A binder for the dipeptidylpeptidase IV N-terminal domain-containing protein from Chloroflexota faced a site of mixed chemistry. Its strands and loops set hydrophobic side chains, which favor burial, beside acids, amides and hydroxyls, which give up water reluctantly unless offered another polar partner. A nanobody had to accommodate both with one surface.

Target sequence: MFSYPVISPVADSGNFVVAYLSAINPEQSDTSKYELRVMDRDGSNVKKLFPGEGVQGLSPQSVVWAPSGETQSVIAFIAQGNLEFVDPDTGAITQITGDGSVSKIDWK

Starting nanobody: QLQLVESGGGLVQAGGSMRLSCAASRNIEHMLIGWHRQAPGKQRELVAKILNSGTAYADSVKGRFTISRDNTKNTVYLQMNSLKVEDTAVYYCAALDLTDPQLYWGQGTQVTVSS

Computed backbone of the complex, before any changes:
Amino acid sequence: MFSYPVISPVADSGNFVVAYLSAINPEQSDTSKYELRVMDRDGSNVKKLFPGEGVQGLSPQSVVWAPSGETQSVIAFIAQGNLEFVDPDTGAITQITGDGSVSKIDWK
Amino acid sequence: QLQLVESGGGLVQAGGSMRLSCAASRNIEHMLIGWHRQAPGKQRELVAKILNSGTAYADSVKGRFTISRDNTKNTVYLQMNSLKVEDTAVYYCAALDLTDPQLYWGQGTQVTVSS
Repeated sequence: MFSYPVISPVADSGNFVVAYLSAINPEQSDTSKYELRVMDRDGSNVKKLFPGEGVQGLSPQSVVWAPSGETQSVIAFIAQGNLEFVDPDTGAITQITGDGSVSKIDWK
Repeated sequence: QLQLVESGGGLVQAGGSMRLSCAASRNIEHMLIGWHRQAPGKQRELVAKILNSGTAYADSVKGRFTISRDNTKNTVYLQMNSLKVEDTAVYYCAALDLTDPQLYWGQGTQVTVSS
């Protein structure tokens, strides 16, 4: 079950990956929190990127692929009102804000 | 408004080791930083990248190269072991500043591996 899918920037080769949300409680999808996943363009190699162990899942949202040039891509998302980024290749996360006040991501 | 300065390149014999440094002009805490290389007549390729403790490598260098960072010195390193002639290239440091989403490049440092 794929919610809010967003493709990465398309490489010169034509390659891309898909970031999406998956309900943690799919039988209660209208109240569920979500986990952030990434997969290859053919649907293979599914990876969970967020939340980590013991961390609350995401509210419904469309995540944003940061501008990356050809080889360095990260995904921006909002967790509990904070802007965070994850590297889909390694799962590494960095939290940019800490005051809980971010409600949307806008990369003009 | 980020300067990246690579250093540590030069001539080394095959089988040897070399360490590259990338000094940033400010705090690197929220940056995705990578080493890229471009051999003559070839396209630039990602060699290694780091965000926090997460690292990834090109297949051609796995097990031989190690990327690391020292936030107190605003510096990222590339330790290159078991060097091969095909590792000869200009090596560039690149940083994606996640607080101001822009990609910055250093000027490059030449690595030449002789047989």

Nothing was measured in a lab: the structures and the effects of the swaps were all computed predictions. Residues were numbered sequentially along each chain, without an antibody numbering scheme.

## Trial 1: L96S

The swap L96S lowered predicted affinity relative to the starting design. In the binder's CDR3, L96 had lightly brushed target P67, Q72 and V74, whereas serine made no steady contact. Binder T99 also lost its packing against target I96. The leucine may have helped support the loop despite its marginal contacts, and it was retained.

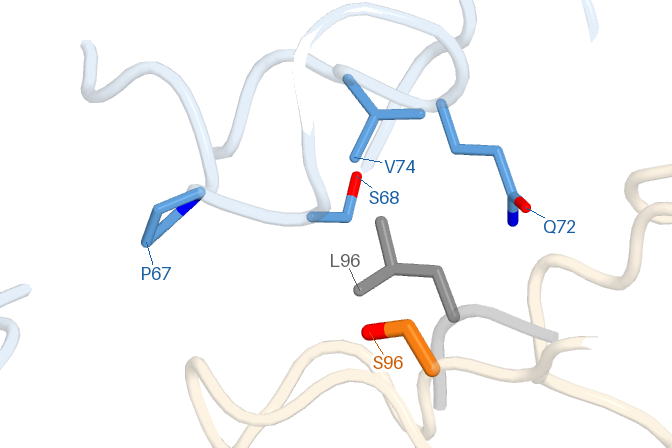
Binder swap L96S near target P67, S68, Q72 and V74, with the old side chain gray, the new one orange and target residues blue. Here and below, any dashes link polar atoms that lie close in one sampled model; the description keeps to bonds found in a majority of the models.

## Trial 2: E29D and H30L

According to the model, E29D with H30L likely diminished binding. In CDR1, E29 had only grazed target T94, and the shorter aspartate had no lasting contact. Leucine at position 30 still lay against target I96 but could not form histidine's hydrogen bond to target T94. Binder N52 gained a hydrogen bond to that threonine, while binder L51 lost its packing there and T99 lost its contact with target I96. Neither swap could be blamed alone, and both were dropped.

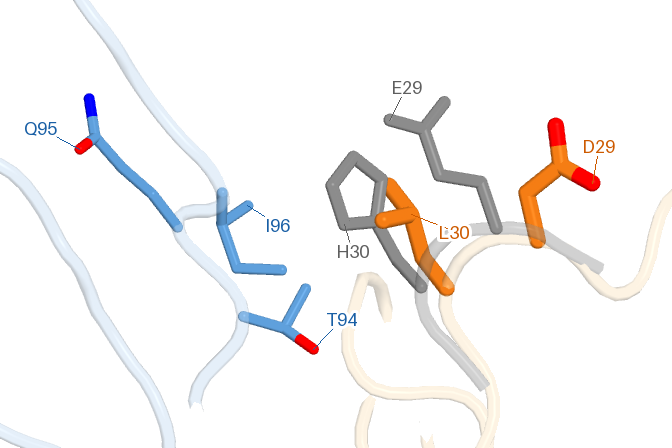
Binder swaps E29D and H30L beside target T94, Q95 and I96.

## Trial 3: L98Q and L103Y

The binder bearing L98Q and L103Y was predicted to engage the target far less tightly than the starting design. Both CDR3 positions nevertheless gained contacts. Q98 kept leucine's contact with target F85 and added target I96, while Y103 settled against target S68 and G69, which L103 had only skimmed. Elsewhere, binder L32 and L51 gained packing and T99 lost it. Placing a polar amide among hydrophobic side chains may have been costly, but the tyrosine could also have been responsible. Neither was kept.

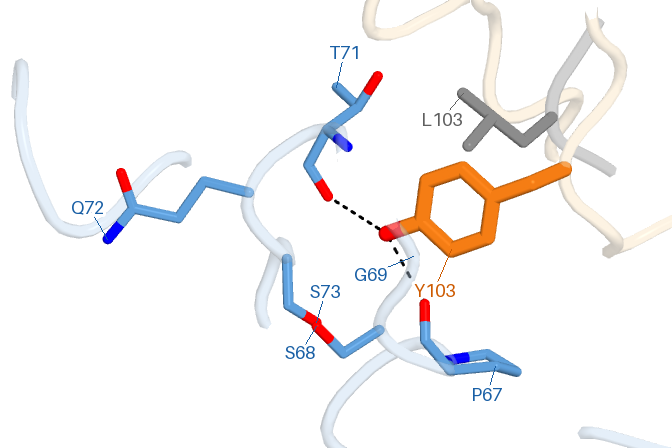
Binder swap L103Y near target P67, S68, G69, T71, Q72 and S73.

## Trial 4: G34S

When G34S was introduced into the starting design, predicted binding improved. Glycine at this CDR1 position had scarcely reached target Q72, but serine formed a hydrogen bond to it. Binder W105 also came to rest against target E70. A small hydroxyl plausibly gave the glutamine a polar partner while demanding little room. This variant became the best design so far.

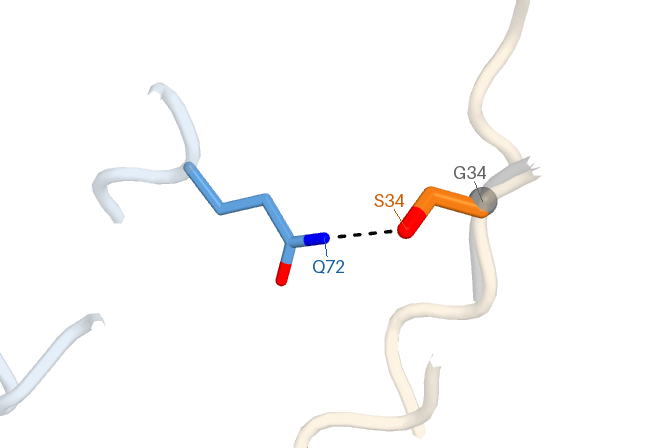
Binder swap G34S beside target Q72.

## Trial 5: N52V and P101L

The pair N52V and P101L raised predicted affinity over the best design so far. In CDR2, valine gave up asparagine's hydrogen bond to the backbone of target I93 and made only glancing contacts. In CDR3, P101 had rested against target W107, whereas leucine spanned target P67, F85 and W107. Binder L51 lost its packing with target T94, as did binder T99 with target I96. Fuller coverage of the hydrophobic patch may have outweighed these losses, although the swaps were not tested separately. Both were carried forward with G34S.

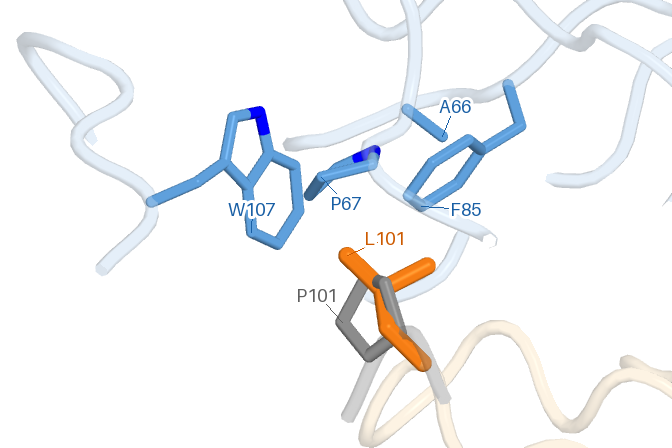
Binder swap P101L among target A66, P67, F85 and W107.

## Trial 6: H30L

The model indicated that H30L alone likely diminished binding. As before, leucine preserved the packing against target I96 and lost the hydrogen bond to target T94. Binder L32 also lost its packing with target Q72, and binder L96 shifted from target S68 to P67. Histidine appeared useful because its ring could both cover a hydrophobic neighbor and pair with a polar one. H30 stayed.

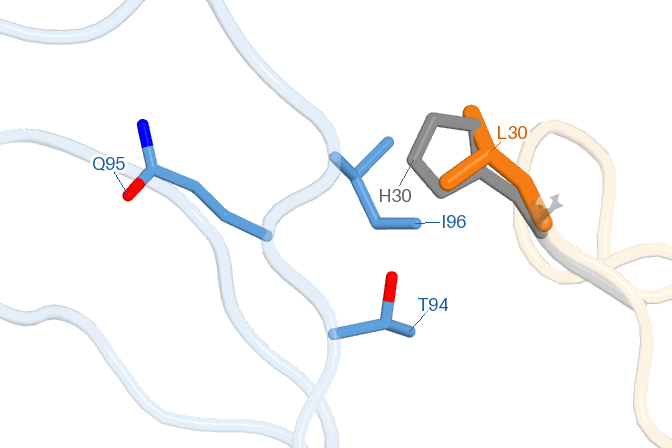
Binder swap H30L near target T94, Q95 and I96.

## Trial 7: H30T and L96N

With H30T and L96N, the binder was expected to hold the target far less tightly than the best design so far. T30 only brushed target T94, losing both histidine's hydrogen bond and its packing against target I96. N96 lost leucine's contact with target S68 and merely grazed P67. Polarity alone did not reproduce histidine's contacts, perhaps because threonine was too short. Each swap's share of the decline was unknown, and both were discarded.

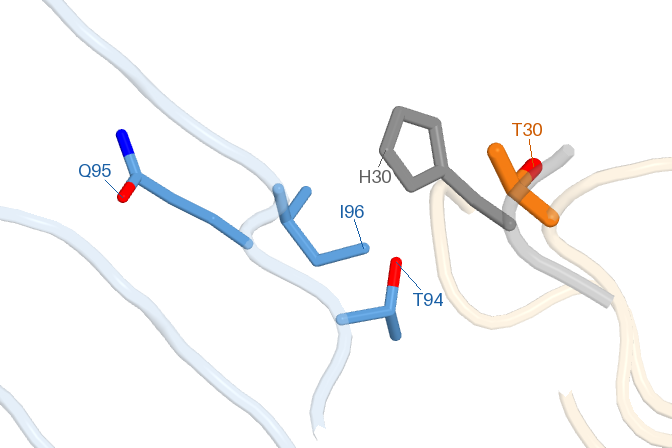
Binder swap H30T near target T94, Q95 and I96.

## Trial 8: L32F and A56L

Introducing L32F and A56L greatly weakened predicted binding. L32 in CDR1 had lain against target Q72, and A56 in CDR2 had just reached target T90. The variant could not be placed on the target with confidence, so there were no new contacts to interpret. Both swaps added bulk, making crowding a possible but unverified cause. Neither was retained.

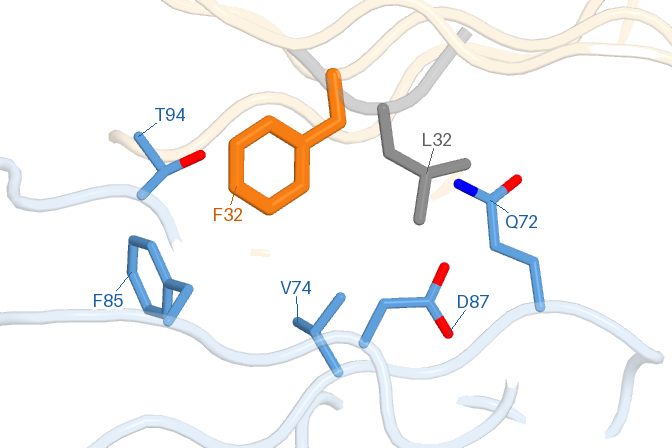
Binder swap L32F with target Q72, V74, F85, D87 and T94.

## Trial 9: L101I

The swap L101I left predicted affinity about level. Isoleucine covered target P67, F85 and W107 just as leucine had, and binder framework residue H36 gained packing against target T71. The patch seemed tolerant of where a hydrophobic side chain branched. With no clear gain, L101 remained.

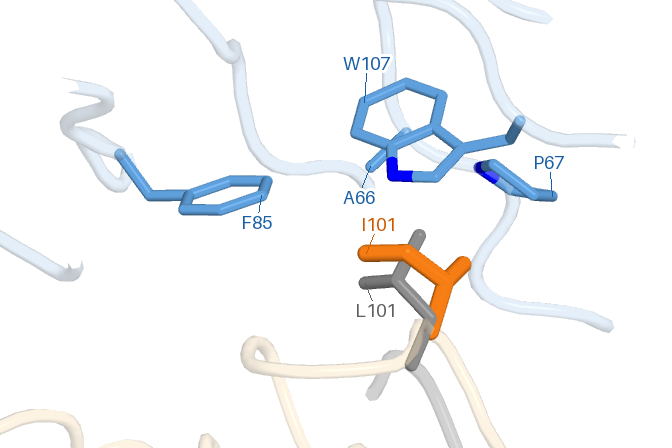
Binder swap L101I among target A66, P67, F85 and W107.

## Trial 10: H30Y and S34G

By the model's account, H30Y with S34G likely diminished binding. Tyrosine kept the contact with target I96 but, despite its hydroxyl, did not replace histidine's hydrogen bond to target T94. Returning to glycine removed the hydrogen bond to target Q72. Either loss in CDR1 could have contributed, and the best design so far was unchanged.

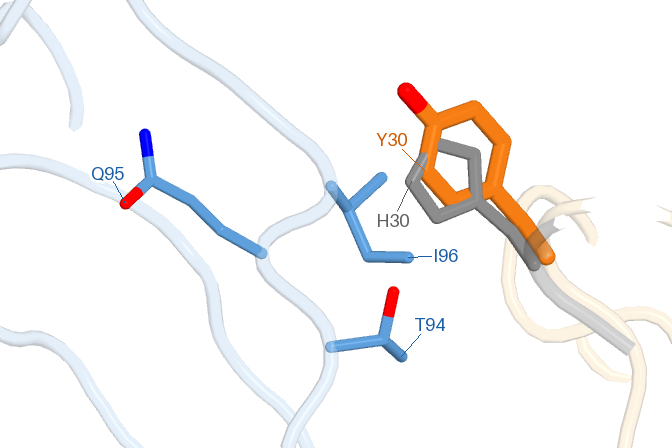
Binder swap H30Y near target T94, Q95 and I96.

## Trial 11: L101A

The binder carrying L101A was predicted to engage the target less tightly than the best design so far. Alanine still met target W107 but lost leucine's contacts with P67 and F85. A methyl group was apparently too small to cover this patch, which supported the idea that leucine's reach mattered. The swap was dropped.

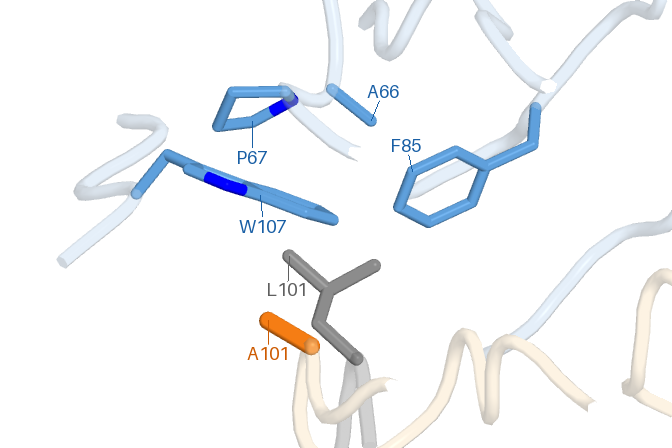
Binder swap L101A among target A66, P67, F85 and W107.

## Trial 12: L98I

When L98I was made in the best design so far, predicted binding weakened sharply. Isoleucine kept the contact with target F85 and added target I96, while binder L96 moved from target S68 to P67. These contacts did not explain so large a decline. Branching next to the backbone may have strained CDR3 here, although the same swap had been tolerated at position 101. L98 was kept.

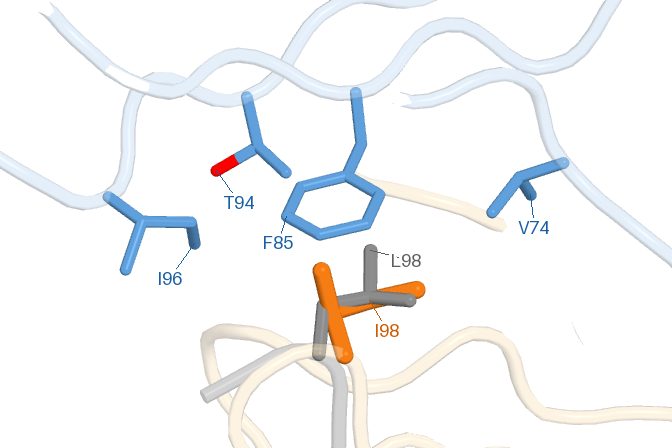
Binder swap L98I among target V74, F85, T94 and I96.

## Trial 13: L101V

For L101V, predicted affinity was essentially flat. Valine lost leucine's contact with target F85, kept P67 and W107, and gained A66. Taken with the isoleucine and alanine results, this suggested that position 101 needed enough hydrophobic bulk more than it needed contact with F85 itself. Leucine stayed in place.

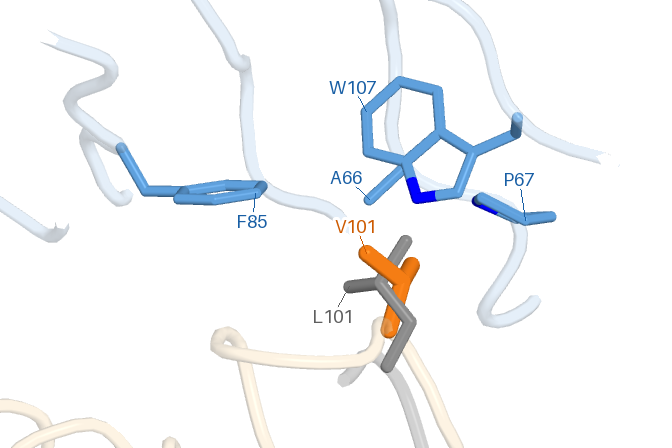
Binder swap L101V among target A66, P67, F85 and W107.

## Trial 14: T55N

The model suggested that T55N likely diminished binding by a large margin. T55 in CDR2 had made only faint contact with target T90, and the variant had no reliable modelled placement. That faint contact could not account for the result. Threonine may instead have supported the binder's local structure, and it was retained.

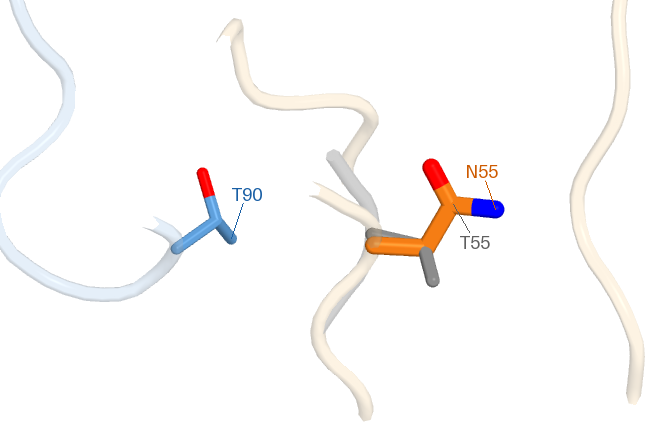
Binder swap T55N near target T90, with the variant laid onto the earlier design's pose.

## Trial 15: H30L and L103F

The binder with H30L and L103F was expected to bind less tightly than the best design so far. L30 again kept the contact with target I96 without the hydrogen bond to T94. F103 leaned against target T71, whereas L103 had only skimmed S68. Elsewhere, binder L32 and S34 lost their interactions with target Q72, and binder L96 lost its packing against target S68. The new aromatic contact apparently did not offset these losses, and the pair was set aside.

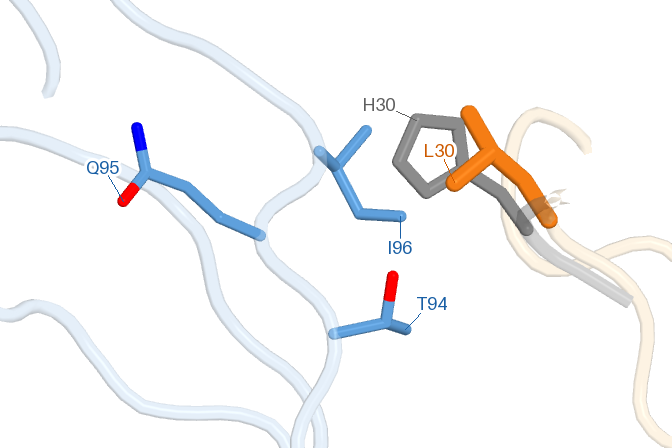
Binder swap H30L beside target T94, Q95 and I96.

## Trial 16: L98F

Introducing L98F weakened predicted binding. Leucine had rested against target F85, while phenylalanine reached target V74, F85, T94 and I96. Binder L51 also regained its packing against target T94. The broader contact did not explain the decline. Every replacement tried at position 98 had added contacts without giving a better design, suggesting that leucine's shape suited the space. L98 remained.

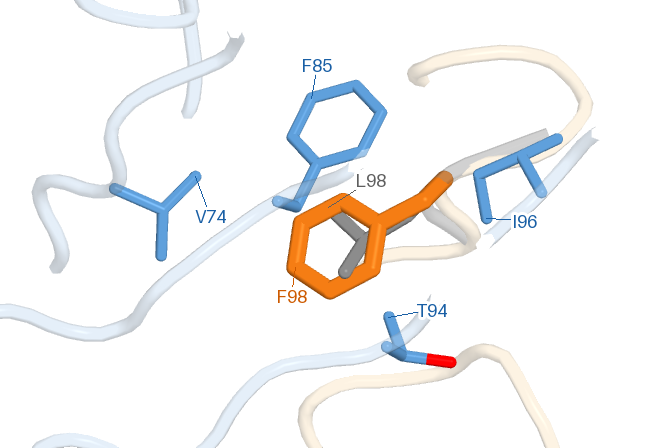
Binder swap L98F among target V74, F85, T94 and I96.

## Trial 17: S34A and L98F

The pair S34A and L98F sent predicted affinity far below that of the best design so far. Alanine lost serine's hydrogen bond to target Q72 and only grazed T71. F98 made the same broad contacts as before, while binder H30 lost its packing against target I96. The decline was larger than with L98F alone, consistent with a contribution from the serine hydroxyl. Neither swap was kept.

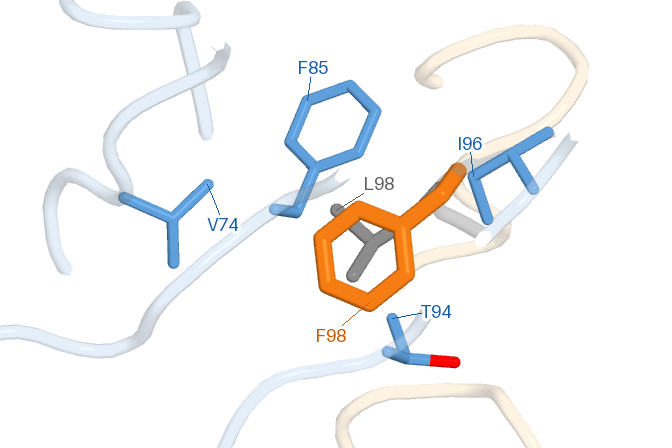
Binder swap L98F with target V74, F85, T94 and I96.

## The resulting design

The best design overall carried G34S, N52V and P101L. It was predicted to bind better than the starting nanobody, and its interface was modelled with confidence.

Final sequence: QLQLVESGGGLVQAGGSMRLSCAASRNIEHMLISWHRQAPGKQRELVAKILVSGTAYADSVKGRFTISRDNTKNTVYLQMNSLKVEDTAVYYCAALDLTDLQLYWGQGTQVTVSS

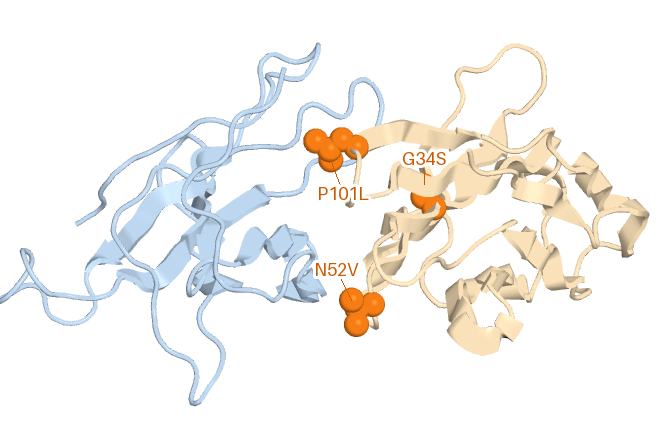
The whole final complex, with the target pale blue, the binder pale orange and the side chains that differed from the start as orange spheres.

The predictions favored well-placed polar groups in CDR1: a small hydroxyl at position 34 to pair with target Q72, and histidine at position 30 to bond with target T94 while covering I96. In CDR3 they favored aliphatic side chains. Position 101 accepted leucine, isoleucine or valine against the patch around target P67 and W107, whereas position 98 preferred leucine against target F85. Leucine also fared best at position 96, beside target S68.

Around these contacts, binder K49 formed salt bridges with target D87 and D89, and binder R44 with target E70, while binder L32 and L51 lay against target Q72 and A92 respectively. No trial isolated their contributions.

The predictions argued against removing the CDR1 hydrogen bonds, shrinking position 101 to alanine, making position 96 polar, reshaping position 98, enlarging positions 32 and 56 together, or putting asparagine at position 55. They favored side chains matched in shape and polarity to their neighbors over those that simply touched more of the target.